The target was a bacterial PEGA domain-containing protein with this sequence: MSLRPQRFARRALVASLLAFAAACTHGAGRAAVSLRLVRKRGAPRDAGVWIDEEYIGPLSYVAARGVRLPVGKHRITVRKAGYFPWDRMVEADREPIVLDVTLDPIPD

The starting binder was an antibody Fv with these heavy and light chains: VH: EVKLEESGGGLVQPGGSMKLSCAASGFFFDVNLMDWVRQSPEKGLEWVAEIKSKKDGSATNYAESVKGRFTISRDDSRSVVYLQMNNLKPEDTGIYYCTGAELDYWGQGTTLTVSS VL: DIVLTQSPASLAVSLGQRATISCRASESLLEGRQNYLNWFQQKAGQPPKFLIYAATNLDSGVPARFSGSGSGTDFSLIIHPVEEDDTAVYFCQQDKSLPITFGGGTKLEIK

Modelled complex:
């Protein structure tokens, strides 16, 4: 398949592996919870996703693959130039977290 | 890797029925809206139907040209979306694409031919 | 239904030149300061692929030689400089309201 390379994926040939490995392996002995982002109509496909100040990847890529979060509080930020930042605090406990992502454009 | 694989197309007589299936993988099927879009030389690309996720109420919407004849459904446990097509007409002929997540993902399509 | 009218139906452009494809909507696609107009590229034997969203934003991995412009009812896709790999049919698509509708397509050939 000729997957369109995302900026994050191109810079690291196994970018999803690198991001997942770094986030998931540091929680030895801790439970991890699935975070699922759902891109809603109008949300920029290439908006950047940050979790706890760490860049994870473009919204379309992150929404497809999900992220494993260690138990505890996490800050989820989605940003794209020309849009107000989308920001949420979540508590990862036992249940998967599903968040609908919509971004509001900044007026001209 | 996101994959959508349609199946069930073929040749059918006018007035007949056919059911298309689309097996999805590589994304969270159960929380995403799914659509069917068809393509023919005469009409180009045509949205056919959508089905929202369970969390969004499982609502369905149809193009006027297929309303009452087509039914979209989904099986989240198997990550499959279906299109039941009844009372088929020659103008339903085309390539049927399964799409997901607000047209982010597209399958390769399955061909339906409605002809005598 | 919102009708999208593309022009021209086909276009032949020399390598390195500019291709401009127009899309006109029967009603405004602007809502909440966003234009709900997308562009798709379809190469022979393949499904359509996202190219531009919200009229002007390039999808991830799309070369910078593609650009989109316009607002409301009049939109353009511009390819400059045109390359061999750009041989395809280009569709505009609106997602402001159901039914989702597509333009009739513009076939781009490299001469």
């Amino acid at each position: 398949m000729s997957l369109r390379p995302q900026r994050f994926a191109r810079r690291a040939l196994v970018a999803s592996l690198l991001a997942f490995a770094a986030a998931c392996t540091h929680g030895a002995g801790r439970a991890a919870v699935s975070l699922r982002l759902v891109r809603k109509r109008g949300a920029p496909r290439d908006a950047g996703v940050w979790i706890d100040e760490e860049y994870i990847g473009p919204l379309s890529y992150v929404a497809a693959r999900g992220v494993r979060l260690p138990v505890g509080k996490h800050r989820i930020t989605v940003r794209k130039a020309g849009y107000f930042p989308w920001d949420r605090m979540v508590e990862a406990d036992r249940e998967p977290i599903v968040l609908d992502v919509t971004l509001d454009p900044i007026p001209d | 890797e996101v994959k959508l694989e349609e199946s069930g197309g073929g040749l059918v007589q006018p007035g007949g029925s056919m059911k298309l299936s689309c097996a999805a993988s590589g994304f969270f099927f159960d929380v995403n809206l799914m659509d069917w879009v068809r393509q023919s030389p005469e009409k180009g690309l045509e949205w056919v139907a959508e089905i929202k996720s369970k969390k969004d109420g499982s609502a369905t919407n149809y193009a006027e040209s297929v309303k009452g004849r087509f039914t979209i459904s989904r099986d989240d446990s198997r990550s499959v979306v279906y299109l039941q097509m009844n009372n088929l007409k020659p103008e339903d002929t085309g390539i049927y694409y399964c799409t997901g997540a607000e047209l982010d993902y597209w399958g390769q399509g399955t061909t339906l031919t409605v002809s005598s | 239904d919102i009708v999208l009218t593309q022009s021209p139906a086909s276009l032949a452009v020399s390598l390195g030149q500019r291709a401009t494809i127009s899309c006109r909507a029967s009603e405004s696609l602007l809502e909440g300061r966003q234009n709900y107009l997308n562009w798709f590229q379809q190469k022979a034997g393949q499904p359509p692929k996202f190219l531009i969203y919200a009229a002007t934003n390039l999808d991830s991995g799309v070369p910078a030689r593609f650009s989109g412009s316009g607002s409301g009812t009049d939109f353009s896709l511009i390819i400059h400089p045109v390359e061999e790999d750009d041989t395809a049919v280009y569709f505009c698509q609106q997602d402001k309201s159901l039914p989702i509708t597509f333009g009739g397509g513009t076939k781009l050939e490299i001469k």

The site comprised the target stretch from Arg39 to Asp46, neighboring strands, a patch around Ala64 and the C-terminal tail. In the starting design, heavy-chain Asp30, Asp56 and Asp104 and light-chain Asp59 formed salt bridges with its basic side chains, while heavy-chain Val31 rested against target Val38 and Val98. Residues are numbered sequentially along each chain, not by an antibody convention.

All structures and changes in binding were computed, and none was checked by experiment. Each variant was built from and compared with the reference, meaning the best design up to that point.

Heavy-chain alanine 101 to valine, together with light-chain arginine 33 to lysine, came out behind the starting design in the prediction. The alanine had only grazed target Arg39, and the arginine had lain against Pro107 in the target's tail. Valine adds branched bulk, and lysine keeps the charge without the flat guanidinium group. The variant could not be placed reliably on the target, so its contacts were unknown.

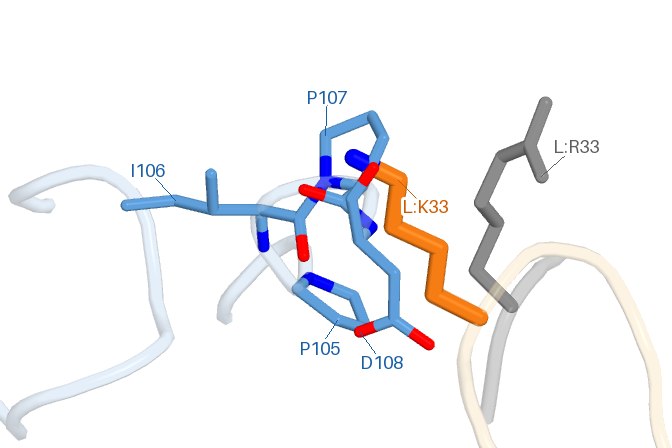
Light-chain arginine 33 to lysine is overlaid on the earlier pose near target Pro105 to Asp108, with the old side chain gray, the new one orange and target residues blue. In every panel, a dashed line is a polar contact in that particular model; the text goes by what most predictions agree on, which may be fewer bonds.

Swapping light-chain glutamine 34 to tyrosine and light-chain aspartate 59 to isoleucine was predicted to weaken binding. The glutamine had hydrogen-bonded to the backbone of target Gly42, and the aspartate had formed a salt bridge with target Arg45. Isoleucine cannot supply that charge, although no dependable structure emerged to show what either new residue did.

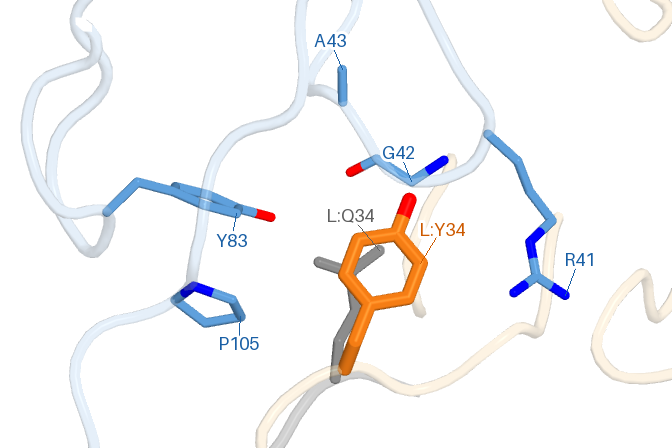
Light-chain glutamine 34 to tyrosine is superimposed on the earlier pose beside target Gly42, Tyr83 and Pro105.

Light-chain serine 60 to lysine was predicted to be harmful. The serine, in CDR-L2, had sat at the edge of the interface, just reaching target Asp46. An added positive charge may have been unwelcome near this arginine-rich site, but the variant's position was too uncertain to confirm that.

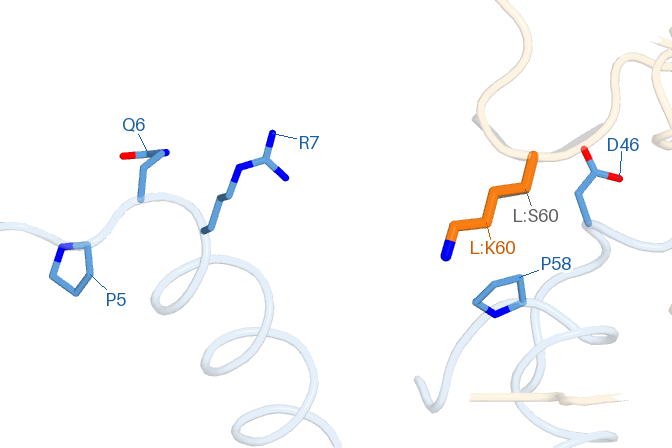
Light-chain serine 60 to lysine is shown with target Gln6, Arg7 and Asp46.

A variant combining heavy-chain lysine 55 to arginine with heavy-chain tyrosine 105 to valine was less likely to bind, by the model. The lysine had paired with target Asp100 and leaned on Val98, while the tyrosine had brushed target Ser60 and Ala64. The first swap conserved a charge and the second removed an aromatic ring. No clear binding geometry was obtained, and this variant alone could not separate their effects.

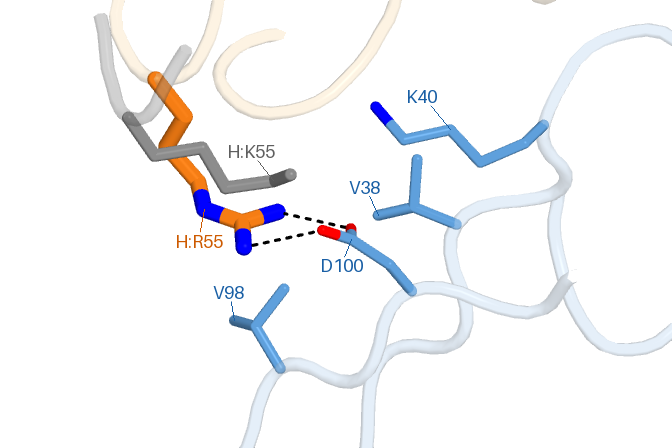
Heavy-chain lysine 55 to arginine is shown among target Val38, Lys40, Val98 and Asp100.

Light-chain aspartate 59 to glutamate was predicted to destabilize the complex. The aspartate had both touched target Arg45 and paired with its charge. Glutamate is also acidic but one methylene longer, so the result suggested that reach mattered here as well as charge. Its own contacts could not be established.

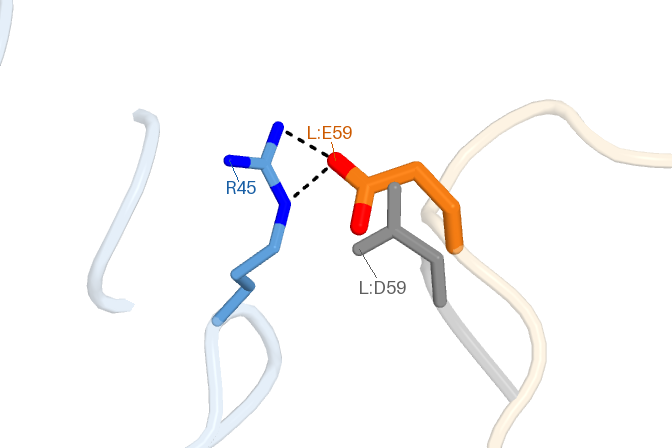
Light-chain aspartate 59 to glutamate appears next to target Arg45.

With heavy-chain aspartate 56 to tyrosine and light-chain tyrosine 36 to serine, the design came out behind in the prediction. The aspartate had formed a salt bridge with target Lys40, despite the like charge of target Asp100 nearby, and the tyrosine had rested against target Arg41. Losing either the charge or the ring could have been costly, but the modelled complex was too uncertain to say.

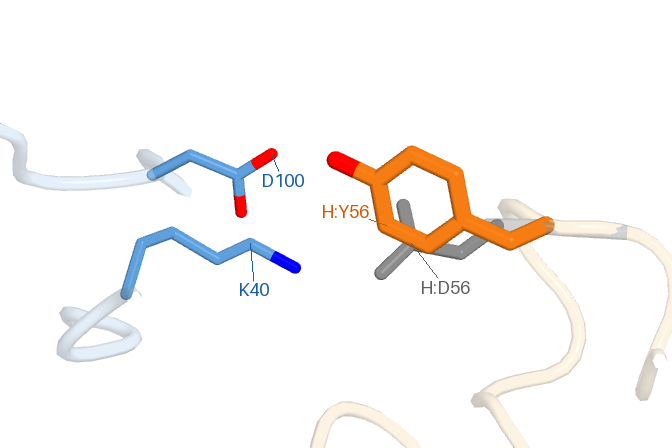
Heavy-chain aspartate 56 to tyrosine is laid onto the earlier pose with target Lys40 and Asp100.

Heavy-chain phenylalanine 28 to tyrosine, paired with heavy-chain alanine 101 to valine, was predicted to weaken binding. The phenylalanine had nestled against target Arg36, Ala64, Arg65 and Gly66, where a hydroxyl might be hard to accommodate. The alanine had scarcely met target Arg39. The variant had no trustworthy placement, and because valine 101 was never tried alone, its share of the loss stayed unresolved.

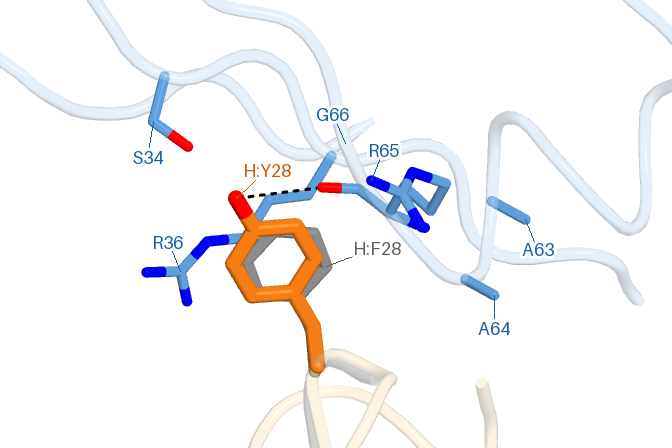
Heavy-chain phenylalanine 28 to tyrosine is shown with target Arg36, Ala64, Arg65 and Gly66.

On its own, light-chain glutamine 34 to tyrosine was predicted to be harmful. The glutamine had touched target Gly42 and Pro105 and hydrogen-bonded to the Gly42 backbone. A rigid ring probably could not stand in for the flexible amide, though the new arrangement was not resolved. This swap therefore carried a predicted cost even with light-chain Asp59 intact.

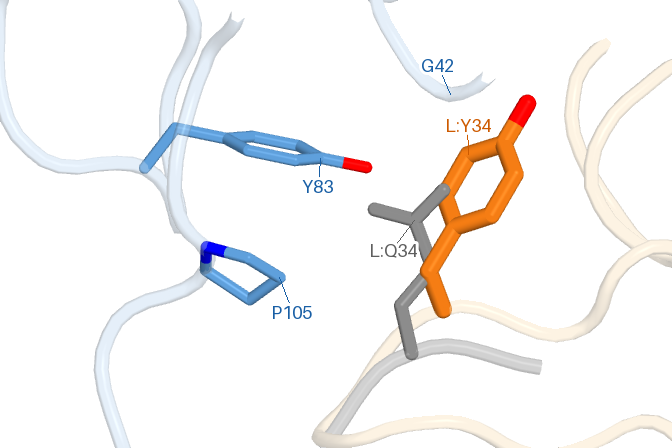
Light-chain glutamine 34 to tyrosine is shown beside target Gly42, Tyr83 and Pro105.

Heavy-chain tyrosine 105 to lysine made the design less likely to bind, by the model. The tyrosine's faint contacts with target Ser60 and Ala64 did not explain this, and the lysine's could not be assigned. The ring may have helped to support CDR-H3. The starting design remained the reference.

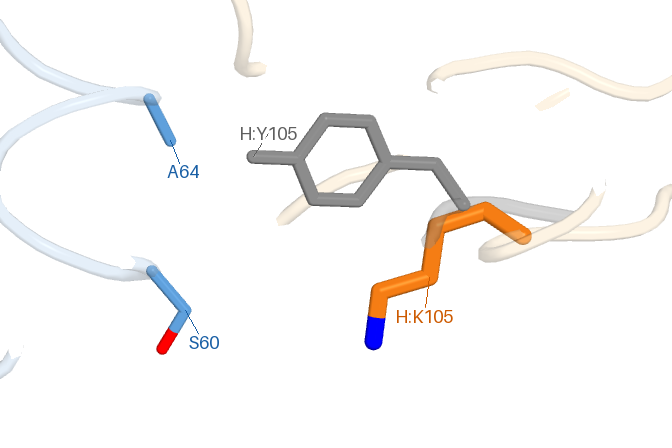
Heavy-chain tyrosine 105 to lysine appears with target Ser60 and Ala64.

Light-chain tyrosine 53 to glutamine came out far ahead in the prediction. At this framework position, tyrosine had lain along target Pro44, Arg45 and Asp46, with a hydrogen bond to Asp46. Glutamine stayed against Pro44 and Arg45 but hydrogen-bonded to the backbone of target Ala43 and Arg45, suggesting that a slim amide fitted the loop's main chain better than a ring did.

The binder also shifted on the target. Heavy-chain Glu102 gained a backbone hydrogen bond with target Arg39 and contact with Lys40, and light-chain Arg33 reached target Ile106. Packing was lost between heavy-chain Phe27 and target Ala64, heavy-chain Asp104 and target Arg45, and light-chain Tyr36 and target Arg41. This variant became the reference.

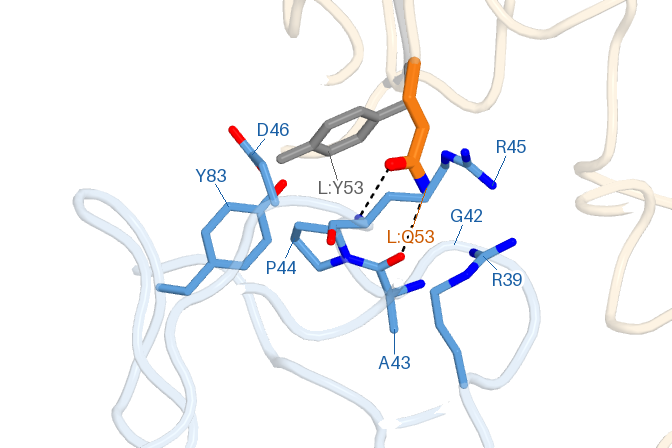
Light-chain tyrosine 53 to glutamine is shown along target Ala43, Pro44, Arg45 and Asp46.

Light-chain leucine 98 to proline was predicted to strengthen binding and was carried forward. The leucine had only skimmed target Arg41, and the proline made no lasting contact with the target, so direct interactions did not account for the gain. Proline restricts the backbone and may have held CDR-L3 in a favorable shape.

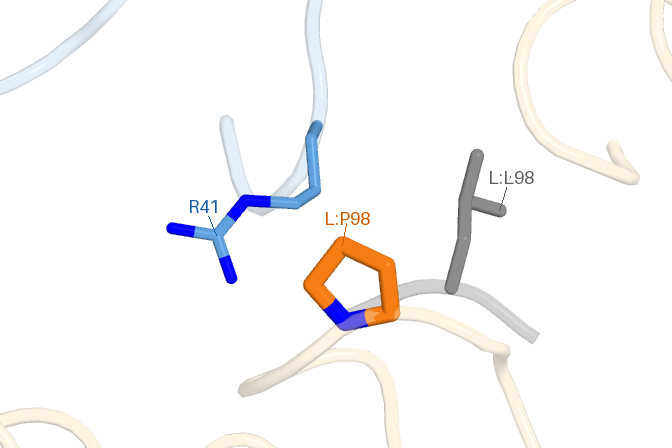
Light-chain leucine 98 to proline is shown with target Arg41.

Light-chain arginine 33 to asparagine, combined with light-chain glutamine 53 to tyrosine, was predicted to destabilize the complex greatly. The arginine had contacted target Ile106 and Asp108 and hydrogen-bonded to the Pro107 backbone, whereas asparagine merely rested on Pro107. The restored tyrosine exchanged the backbone bonds to target Ala43 and Arg45 for its former bond to Asp46, and heavy-chain Glu102 lost its packing against target Arg39. Given the earlier result at position 53, the reversal probably contributed, but the asparagine's share was unknown.

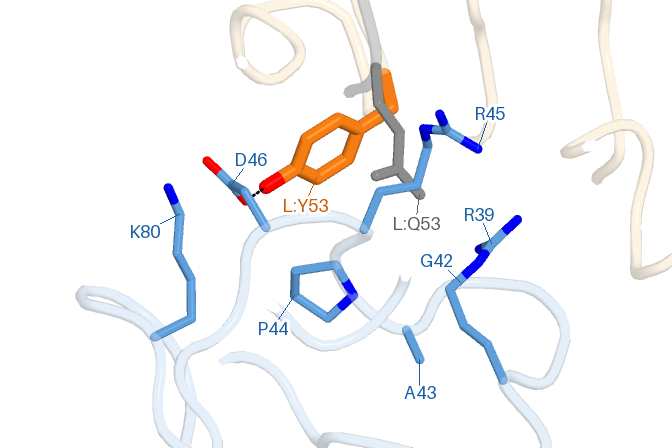
Light-chain glutamine 53 to tyrosine is shown along target Ala43, Pro44, Arg45 and Asp46.

Light-chain asparagine 57 to histidine was predicted to be harmless, without a clear gain. The asparagine had been marginally in touch with target Asp46 and Lys80, and the larger histidine settled against Lys80. That peripheral contact apparently added little, and the swap was not kept.

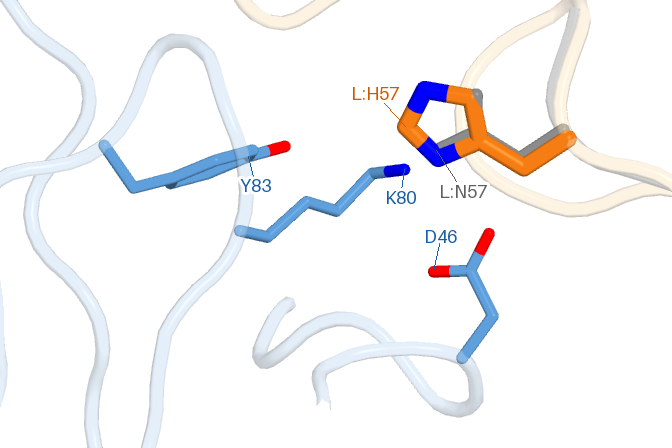
Light-chain asparagine 57 to histidine appears near target Asp46, Lys80 and Tyr83.

Heavy-chain lysine 55 to arginine, now made alone, came out about level in the prediction and was not adopted. Like lysine, arginine paired with target Asp100, leaned on Val98 and sat near the like charge of Lys40. This pointed to heavy-chain tyrosine 105 to valine as the likelier cause of the earlier paired loss, although the reference had since changed.

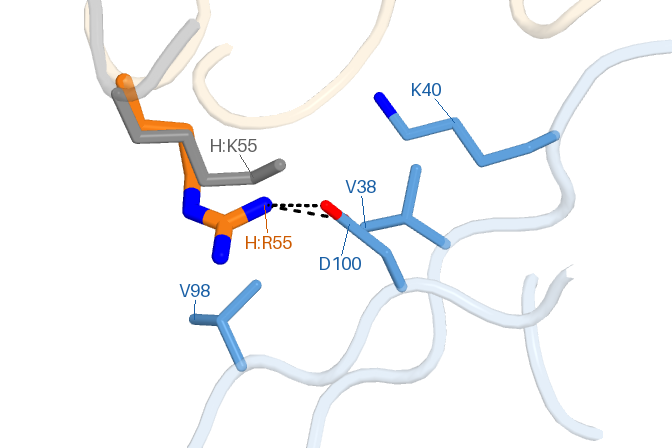
Heavy-chain lysine 55 to arginine is drawn with target Val38, Lys40, Val98 and Asp100.

Heavy-chain glycine 26 to arginine and light-chain glycine 32 to valine together left predicted binding essentially unchanged. Position 26 hardly reached target Ala64 with either residue. At position 32, a glancing approach to the target's tail became packing against Pro105 and Pro107, but light-chain Gln34 lost its own contact with Pro105. The gain and loss may have cancelled, and neither swap was retained.

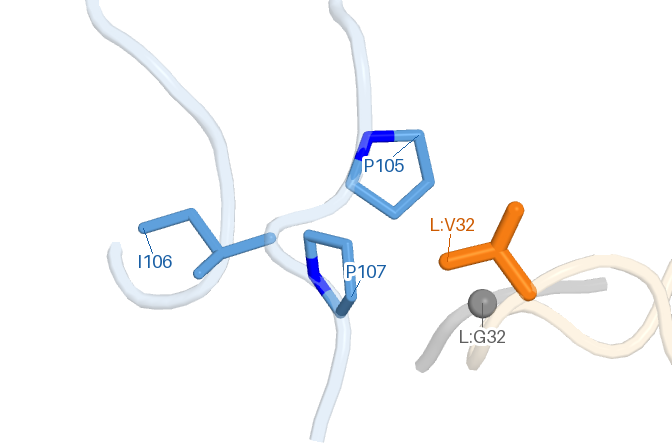
Light-chain glycine 32 to valine is shown beside target Pro105, Ile106 and Pro107.

Heavy-chain alanine 101 to lysine was predicted to weaken binding and was set aside. Both residues only grazed target Arg39, and the loss came despite a new salt bridge between light-chain Glu31 and target Arg41. The contacts thus offered no explanation. Limited room in CDR-H3 would fit both this result and those with valine, and lysine's charge may also have been unfavorable near the basic loop.

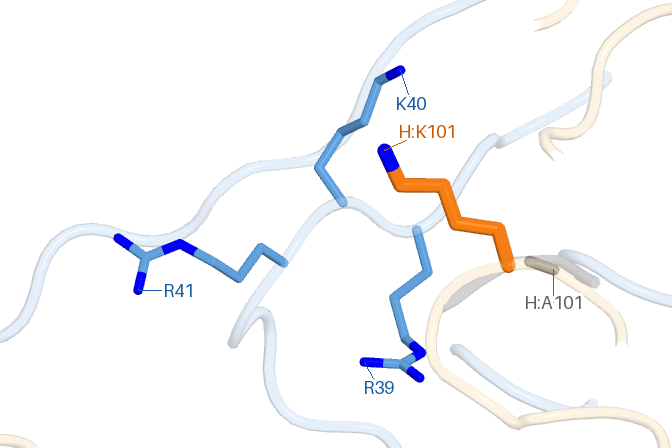
Heavy-chain alanine 101 to lysine is shown with target Arg39, Lys40 and Arg41.

Heavy-chain leucine 33 to isoleucine, together with light-chain aspartate 95 to glutamate, was predicted to stabilize the complex, and both were kept. Neither residue at heavy-chain position 33 had a persistent target contact. The aspartate had made a backbone hydrogen bond with target Arg41, whereas the longer glutamate lay against Arg41 and bonded to the Gly42 backbone. Target Arg41 also gained salt bridges with heavy-chain Glu50 and Glu102 and packing from light-chain Ile100. Better enclosure of this arginine plausibly explained the gain, but neither swap could be credited separately.

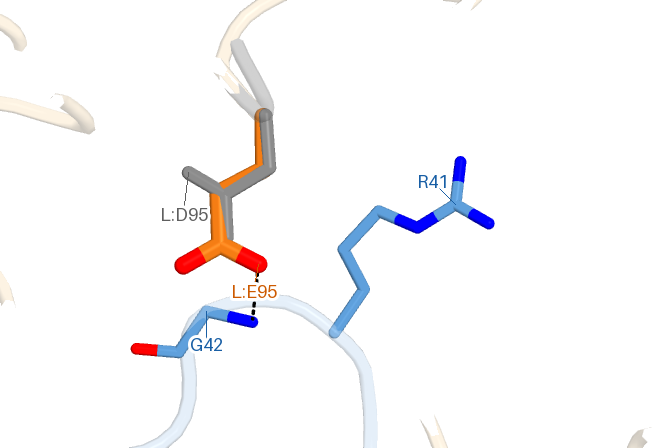
Light-chain aspartate 95 to glutamate appears beside target Arg41 and Gly42.

This last variant was the best design overall and came out far ahead of the start in the prediction, with a confidently modelled interface. It carried heavy-chain Ile33 and light-chain Gln53, Glu95 and Pro98.

Its sequence was: VH: EVKLEESGGGLVQPGGSMKLSCAASGFFFDVNIMDWVRQSPEKGLEWVAEIKSKKDGSATNYAESVKGRFTISRDDSRSVVYLQMNNLKPEDTGIYYCTGAELDYWGQGTTLTVSS VL: DIVLTQSPASLAVSLGQRATISCRASESLLEGRQNYLNWFQQKAGQPPKFLIQAATNLDSGVPARFSGSGSGTDFSLIIHPVEEDDTAVYFCQQEKSPPITFGGGTKLEIK

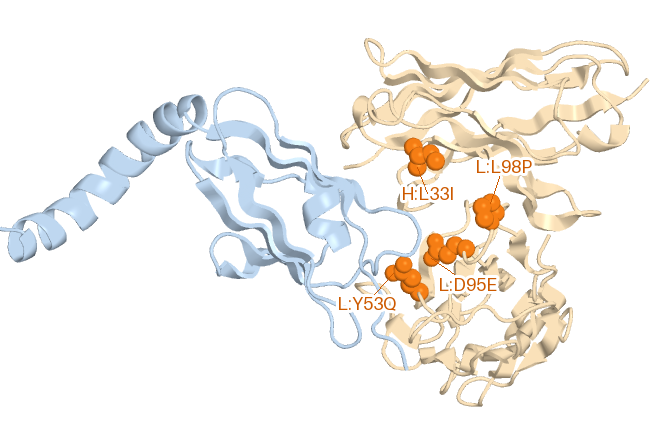
The whole final complex is shown with the target pale blue, the binder pale orange and the side chains that differ from the start as orange spheres.

Taken together, the predictions favored a binder that met the target's basic loop with acidic side chains and its exposed backbone with hydrogen bonds. Heavy-chain Glu50 and Glu102 paired with target Arg41, with light-chain Glu95 alongside. Heavy-chain Asp56 paired with target Lys40, heavy-chain Asp104 with target Arg39 and Arg45, and light-chain Asp59 with target Arg45. Glutamine was preferred to tyrosine at light-chain positions 34 and 53, where it bonded to the loop's backbone. Heavy-chain Phe28 and Val31 supplied nonpolar packing, light-chain Arg33 contacted the tail, and either lysine or arginine at heavy-chain position 55 suited target Asp100. Proline was favored at light-chain position 98 despite lacking a steady contact.

The predictions argued against lengthening light-chain Asp59 and against lysine at light-chain position 60 or heavy-chain positions 101 and 105. Less directly, the paired swaps suggested keeping heavy-chain position 101 small and position 105 aromatic, and preserving the acids that faced target Lys40 and Arg45.